# Tuning a nanobody against a DUF779 protein

The starting design is a nanobody (VHH) of 121 residues with no well-defined placement on its target, a DUF779 domain-containing protein. However plausible they seem, all structures and binding effects here are computed predictions, not measurements.

Target sequence: MKVTATESCKALIDLLKSKHGELMFHQSGGCCDGSSPMCYPLGEFKVGGQDVLIGELVGCPFYMGKAQYKLWQHTDLTIDVVDGRGASFSLEIPEGKRFIVRSEICTI

Starting design: QVQLQESGGGLVQPGGSLRLSCAASGFISNDLREYWVRQAPEKGLEWVSVIFLKNGGIYYADSVKGRFTVSRDNAKNTLYLQMNSLKPEDAAQYYCAKLFRDSDHYLAEVRGQGTQVTVSS

A model of the two together, with the target as the first chain:
Amino acid sequence: MKVTATESCKALIDLLKSKHGELMFHQSGGCCDGSSPMCYPLGEFKVGGQDVLIGELVGCPFYMGKAQYKLWQHTDLTIDVVDGRGASFSLEIPEGKRFIVRSEICTI
Amino acid sequence: QVQLQESGGGLVQPGGSLRLSCAASGFISNDLREYWVRQAPEKGLEWVSVIFLKNGGIYYADSVKGRFTVSRDNAKNTLYLQMNSLKPEDAAQYYCAKLFRDSDHYLAEVRGQGTQVTVSS
Repeated sequence: MKVTATESCKALIDLLKSKHGELMFHQSGGCCDGSSPMCYPLGEFKVGGQDVLIGELVGCPFYMGKAQYKLWQHTDLTIDVVDGRGASFSLEIPEGKRFIVRSEICTI
Repeated sequence: QVQLQESGGGLVQPGGSLRLSCAASGFISNDLREYWVRQAPEKGLEWVSVIFLKNGGIYYADSVKGRFTVSRDNAKNTLYLQMNSLKPEDAAQYYCAKLFRDSDHYLAEVRGQGTQVTVSS
């Protein structure tokens, strides 16, 4: 499994770093429709034994739960950004943006 | 168990003002961030403002900057939203929400039942 970012995603990550310092990502639980990348200040989400480090985006660690990893481990993830409204606690929401996953599994 | 209750909504004319309150019942020792969000009929939730409790950072949606001000009374554990120069597009159900750490390893979110703001033209 590999995780990568589009150019727009990298740009938003750089902006968020300038505002909040070092960042981290955690893929929210659930299947494709209910799952999204969540961006926090580094250390705000406490990584536990149920989490797997699957890679980095612009030097920011990206974690996923073990159960979800077992389902997705043969799939590459591309993290992109779209305009949107949201009420989540992810750091990009005040910027009028939303991180999303683009993946072959989620297209099924 | 933490519960949130919004109040202060009502009917107001365009250009008017309202002050919303969000009272928390129960103890929140690990409160991380506090939000105002809103939902107009047939629309999704829209983020309005956030306050980061660690560093005091405050951010607003572009649609409300300069008109809305968030503040907090720590002694009363109450979050406020002062809404000035209200427009018809501000009409919505307004909710407060909090992100907090409910244990060493987990984040939790709580949101209130909301308060209605109506702006009649």

Numbering runs sequentially along each chain and follows no antibody scheme. Every edit is made in the binder, whose three variable loops are CDR1, CDR2 and CDR3. Each trial modifies the running best and is compared with it.

## Trial 1: L32Y

Q: L32 lies in CDR1, with no contacts that can yet be trusted. What happens when this leucine becomes a larger, aromatic tyrosine?

A: Predicted affinity decreases, and the starting design stays. The variant also lacks a reliable placement, so contacts cannot explain the loss.

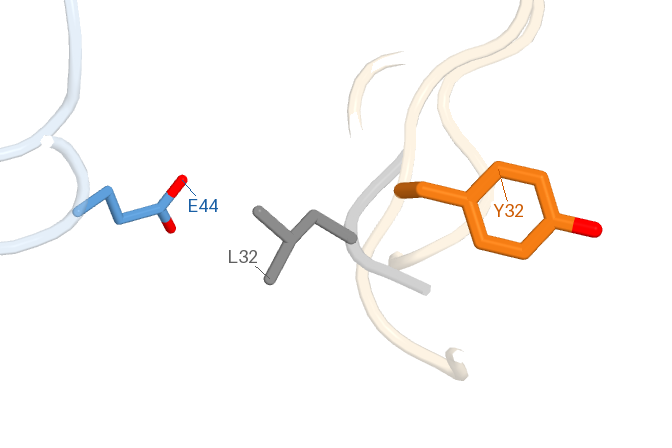
L32Y beside target E44, with the old side chain in gray, the new one in orange and the target in blue. In every panel, a dashed line is a polar contact in that particular model; the text counts only contacts that most of the models share.

## Trial 2: D104A

Q: The partners of D104 in CDR3 are likewise unknown. Does trading its negative charge for a small alanine matter?

A: Predicted affinity is about the same, and the edit is dropped. Where the binder sits is still unresolved.

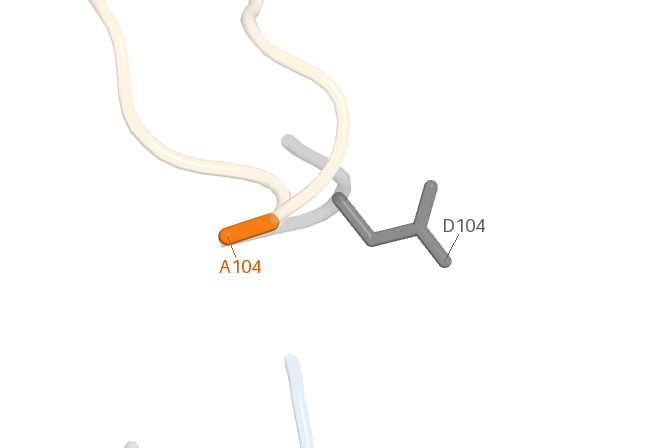
D104A with the two binders superimposed and no target residue near enough to draw.

## Trial 3: F52L

Q: F52 is in CDR2, also without assignable contacts. How does leucine, hydrophobic but smaller, compare?

A: It lowers predicted affinity, so phenylalanine stays. The ring may offer useful packing surface, but neither design is placed firmly enough to show this.

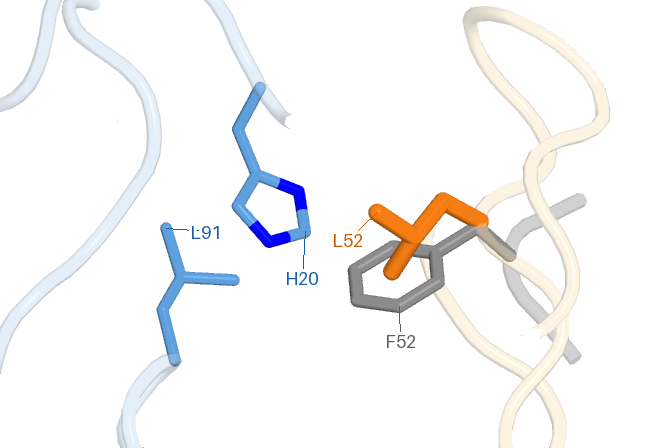
F52L with target H20 and L91.

## Trial 4: H105G

Q: H105 in CDR3 has no established partner. What follows when glycine removes its side chain?

A: Predicted affinity increases greatly, and H105G enters the running best. The binder now has a defined placement, in which G105 only grazes target K46. So small a contact is unlikely to account for the gain. Glycine may instead permit a favorable loop shape, or relieve crowding by the histidine.

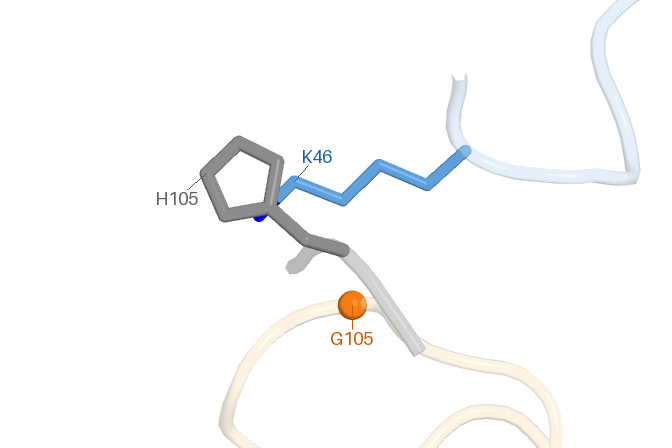
H105G with target K46.

## Trial 5: L99F

Q: L99 in CDR3 rests against target F89. What does an aromatic ring do in its place?

A: Predicted affinity decreases, and leucine is retained. F99 reaches target Y40 as well as F89, but binder V37 loses its contact with target A87, and binder W47 loses a backbone hydrogen bond to target G86. The extra bulk may disturb the fit elsewhere.

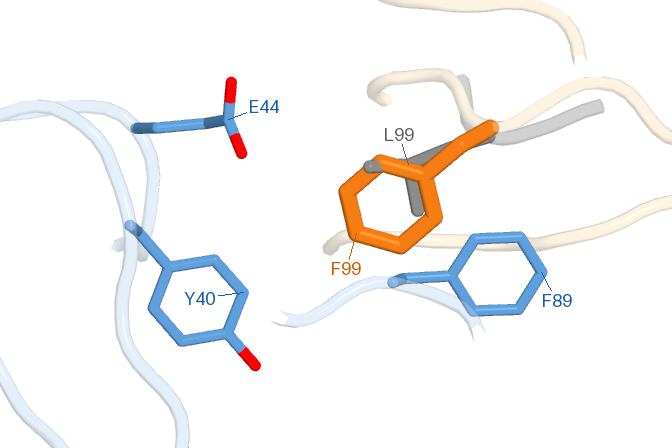
L99F among target Y40, E44 and F89.

## Trial 6: F52H

Q: F52 in CDR2 now lies against target H20 and L91. How does histidine, a smaller and more polar ring, fare here?

A: Predicted affinity falls sharply, and the edit is rejected. The binder no longer has a dependable placement. Probably this patch needs a nonpolar surface, since burying histidine's nitrogens without hydrogen-bond partners is costly.

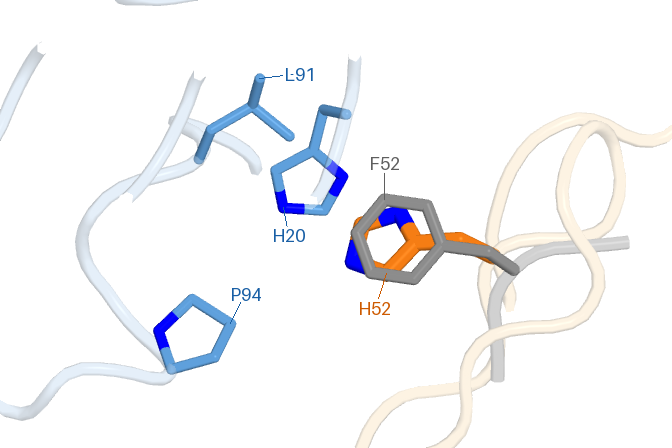
F52H in superimposed binders, with target H20, L91 and P94.

## Trial 7: F100Y

Q: F100 in CDR3 makes no lasting contact with the target. What is the effect of adding a hydroxyl to make tyrosine?

A: There is little change in predicted affinity, and F100 remains. Tyrosine finds no consistent partner either, which likely explains the tolerance.

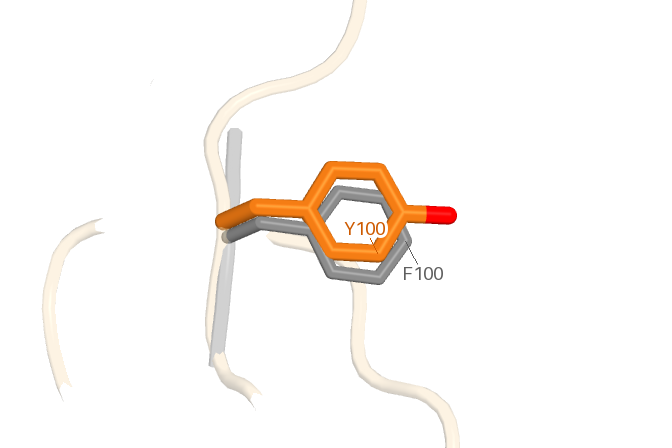
F100Y, with no target residue within drawing range.

## Trial 8: R101Y

Q: R101 in CDR3 leans on target E44 and hydrogen-bonds to its backbone. What if tyrosine replaces it?

A: Predicted affinity decreases, so arginine stays. Y101 holds no stable contact, and the binder sits differently. Arginine's reach, hydrogen-bond donors and positive charge probably suit this acidic spot in a way tyrosine cannot match.

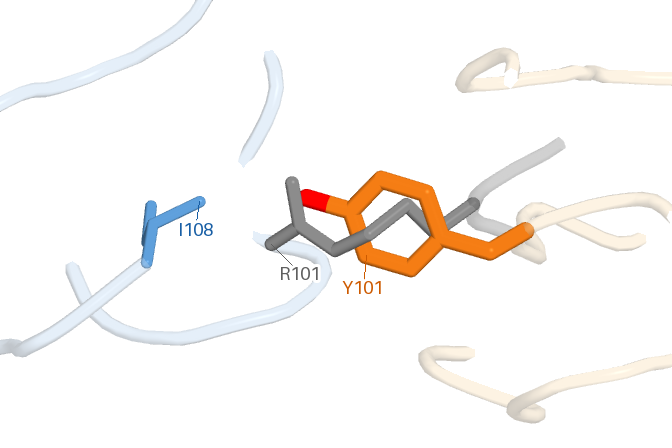
R101Y in superimposed binders, with target I108.

## Trial 9: L99I

Q: Isoleucine has the same atoms as leucine, differently arranged. Does the swap matter at L99, the CDR3 residue against target F89?

A: Yes, predicted affinity decreases steeply, and leucine is kept. I99 still meets F89, but the salt bridge between binder E46 and target R85 disappears. Branching next to the backbone may alter how the binder seats. Together with L99F, this suggests that shape matters here beyond hydrophobicity.

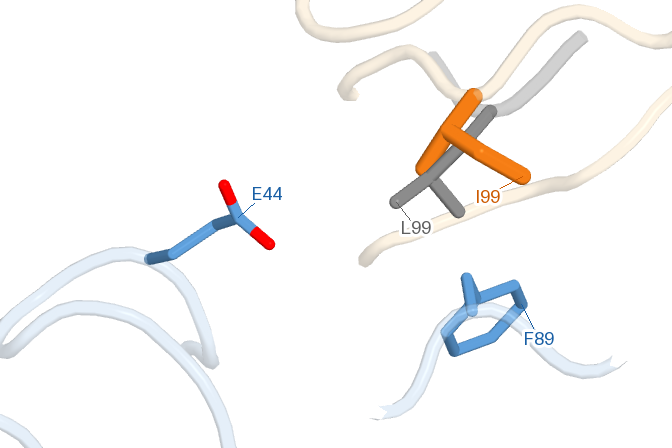
L99I with target E44 and F89.

## Trial 10: Y106E

Q: Y106 in CDR3 lies along target K46. What comes of offering that positive lysine a negative glutamate?

A: The result is a large decrease in predicted affinity, and the edit is discarded. E106 forms no persistent contact, and the binder shifts. Lysine has a long hydrocarbon stem, and covering it with a ring may be worth more than a possible charge pair exposed to water.

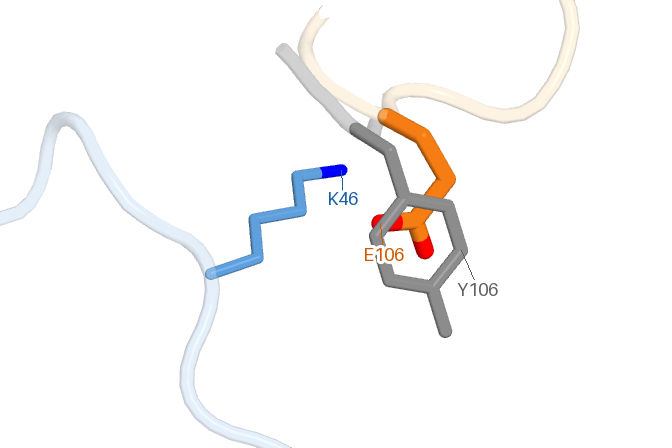
Y106E with target K46.

## Trial 11: D31I

Q: D31 in CDR1 has no regular partner on the target. What happens when this aspartate becomes a hydrophobic isoleucine?

A: Predicted affinity increases, and D31I joins H105G in the running best. I31 has no regular partner either, so contacts do not explain the gain. A change in loop shape or the removal of a negative charge could contribute.

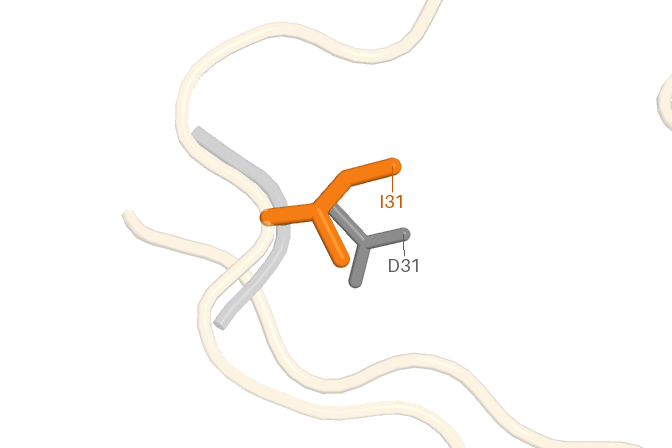
D31I, with no target residue close enough to show.

## Trial 12: F52H

Q: With D31I in place, F52 in CDR2 still touches target H20 and L91. How does histidine do in this background?

A: Once more, predicted affinity decreases greatly, and F52 stays. The placement again becomes uncertain, supporting the idea that a nonpolar ring helps anchor the binder.

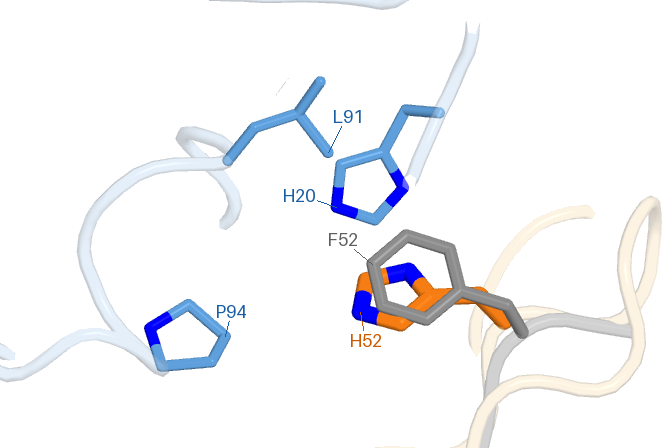
F52H in an overlay of the binders, with target H20, L91 and P94.

## Trial 13: L53I

Q: Next along CDR2, L53 does not consistently touch the target. Does isoleucine make a difference here?

A: Predicted affinity holds roughly steady, and the edit is not carried forward. I53 also stays out of steady contact. The swap that is costly at position 99 is probably tolerated here because no target surface has to fit around it.

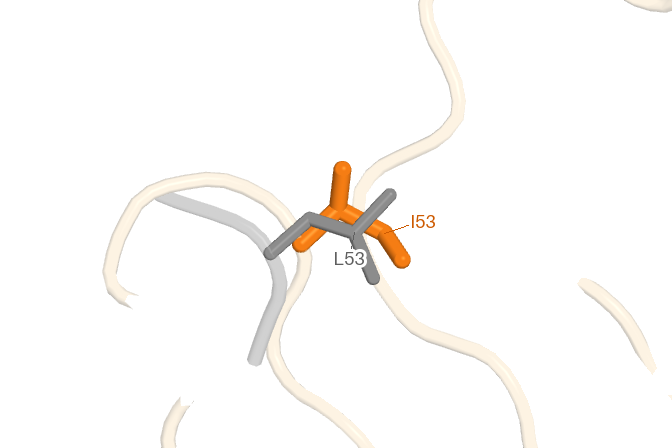
L53I, with no target residue near enough to appear.

## Trial 14: Y106G

Q: Y106 sets its ring against target K46. What does a glycine here, directly after G105 in CDR3, do?

A: It causes a large drop in predicted affinity, so tyrosine remains. G106 merely brushes K46. Lost packing is the likely cause, as with glutamate, and consecutive glycines may also loosen the loop.

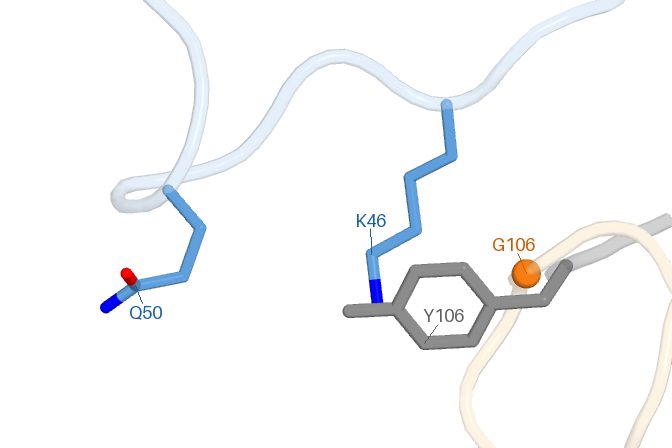
Y106G with target K46 and Q50.

## Trial 15: L107V

Q: L107 in CDR3 nestles against target Y40, E44 and F45. How does the shorter valine compare?

A: Predicted affinity decreases, and leucine is retained. V107 keeps only the E44 contact, although binder A97 gains one with target F89. Leucine's length seems necessary to reach the aromatic Y40 and F45.

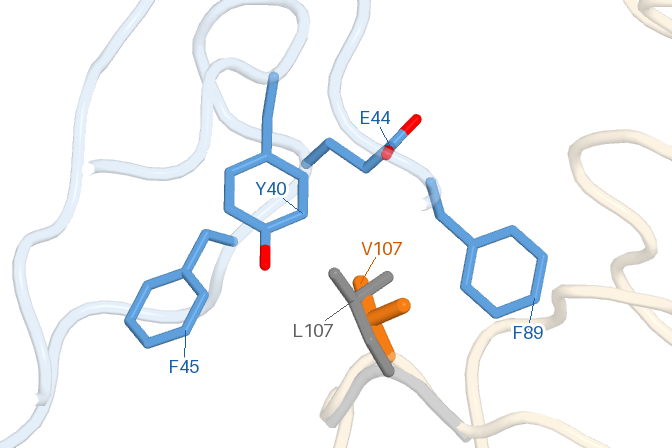
L107V among target Y40, E44, F45 and F89.

## Trial 16: Y59K

Q: Y59 in CDR2 sits against target P94. What if a flexible, charged lysine takes its place?

A: Predicted affinity goes down, and Y59 stays. Lysine makes no sustained contact, and the binder moves. Aromatic rings often stack well on proline, so losing that flat surface is a plausible cause.

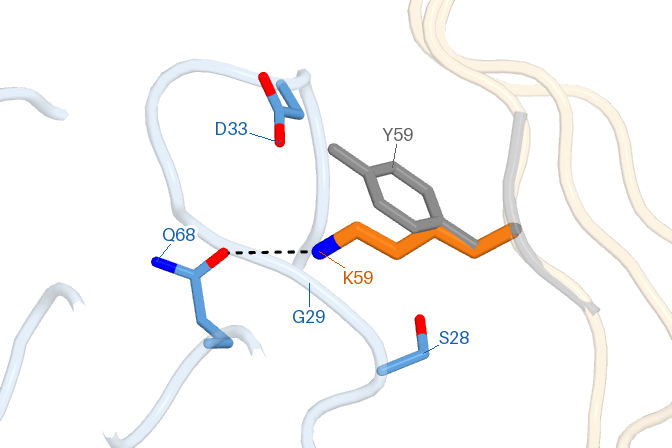
Y59K in superimposed binders, with target S28, G29, D33 and Q68.

## Trial 17: D104L

Q: D104 in CDR3 now hydrogen-bonds through its backbone to target K46. What follows from a change to leucine?

A: Predicted affinity is essentially unchanged, and aspartate is kept. L104 makes the same bond. Because the backbone supplies it, the side chain probably matters little.

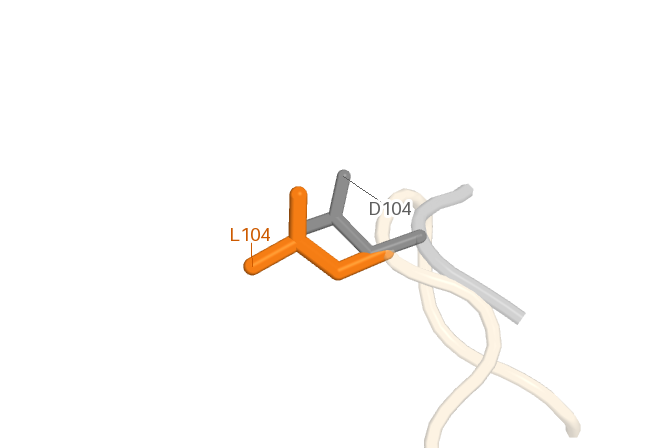
D104L, with no target residue close enough to be drawn.

## Trial 18: E109A

Q: E109 in CDR3 makes only glancing contact with target F89. What happens when it is trimmed to alanine?

A: Predicted affinity increases, and E109A is added to the running best. A109 packs against F89, though binder W47 loses its backbone hydrogen bond to target G86. A methyl group likely suits the nonpolar ring better than a charged carboxylate does, enough to outweigh that loss.

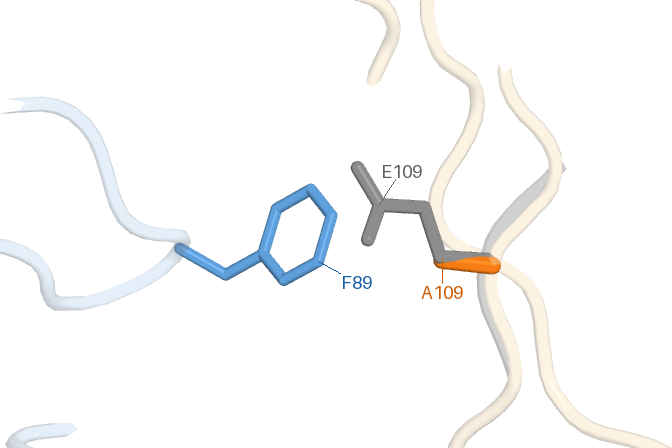
E109A with target F89.

## Trial 19: Y106G

Q: With E109A present, Y106 in CDR3 still lies along target K46. How does glycine fare now?

A: Predicted affinity decreases, though less severely than in trial 14, and tyrosine stays. G106 again scarcely reaches K46. The improved packing at position 109 may cushion the loss of the ring.

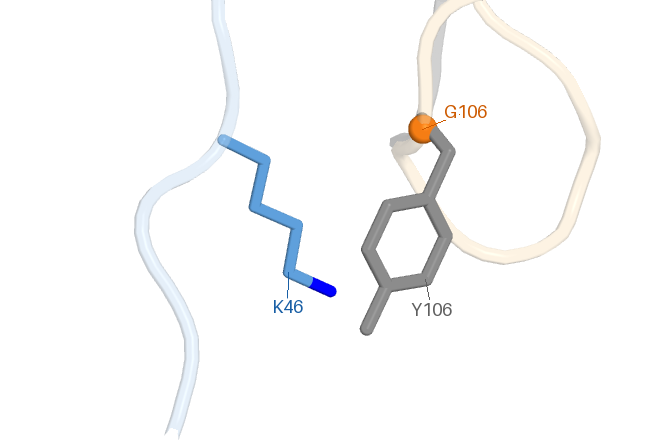
Y106G with target K46.

## The overall best: D31I/H105G/E109A

Final design: QVQLQESGGGLVQPGGSLRLSCAASGFISNILREYWVRQAPEKGLEWVSVIFLKNGGIYYADSVKGRFTVSRDNAKNTLYLQMNSLKPEDAAQYYCAKLFRDSDGYLAAVRGQGTQVTVSS

This design has far higher predicted affinity than the start, and its interface is modelled with confidence. H105G gives the largest step, with D31I and E109A each adding a further gain.

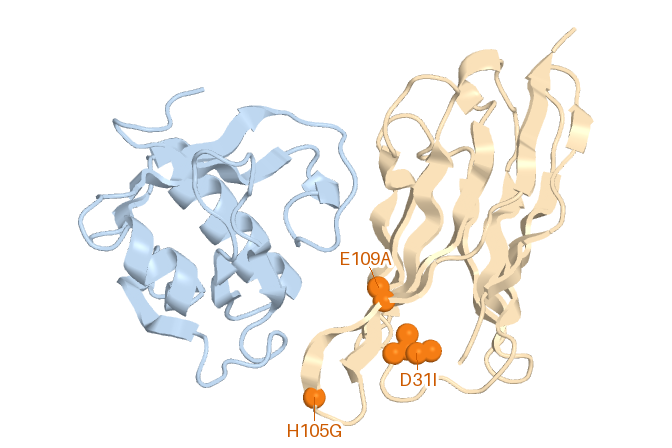
The whole final complex, with the target in pale blue, the binder in pale orange and side chains that differ from the start as orange spheres.

## What this target wants from a binder

The predictions favor nonpolar packing around the target loop bearing A87, F89 and L91. Binder Y35, L99 and A109 surround F89, with leucine's shape preferred at 99 and a small, uncharged residue at 109. Binder framework residues L45 and W47 cover A87, and W47 also meets target I93 and P94. In CDR2, aromatic rings are favored: F52 lies against target H20 and L91, and Y59 also touches H20 in the final design.

A second patch runs from target Y40 to K46. Its E44 forms a salt bridge with binder R33, contacts binder L32 and accepts a backbone hydrogen bond from binder R101, where arginine is preferred to tyrosine. The binder's L107 supplies the reach for target Y40 and F45, while its Y106 ring and the backbone at 104 hold target K46.

The predictions also favor glycine at binder position 105 and isoleucine at 31, despite little direct contact, and tolerate the substitutions tried at 53, 100 and 104. They argue against replacing the side chains at 52, 59 or 106 with smaller or more polar ones, shortening L107, or adding bulk or branching near the backbone at 99.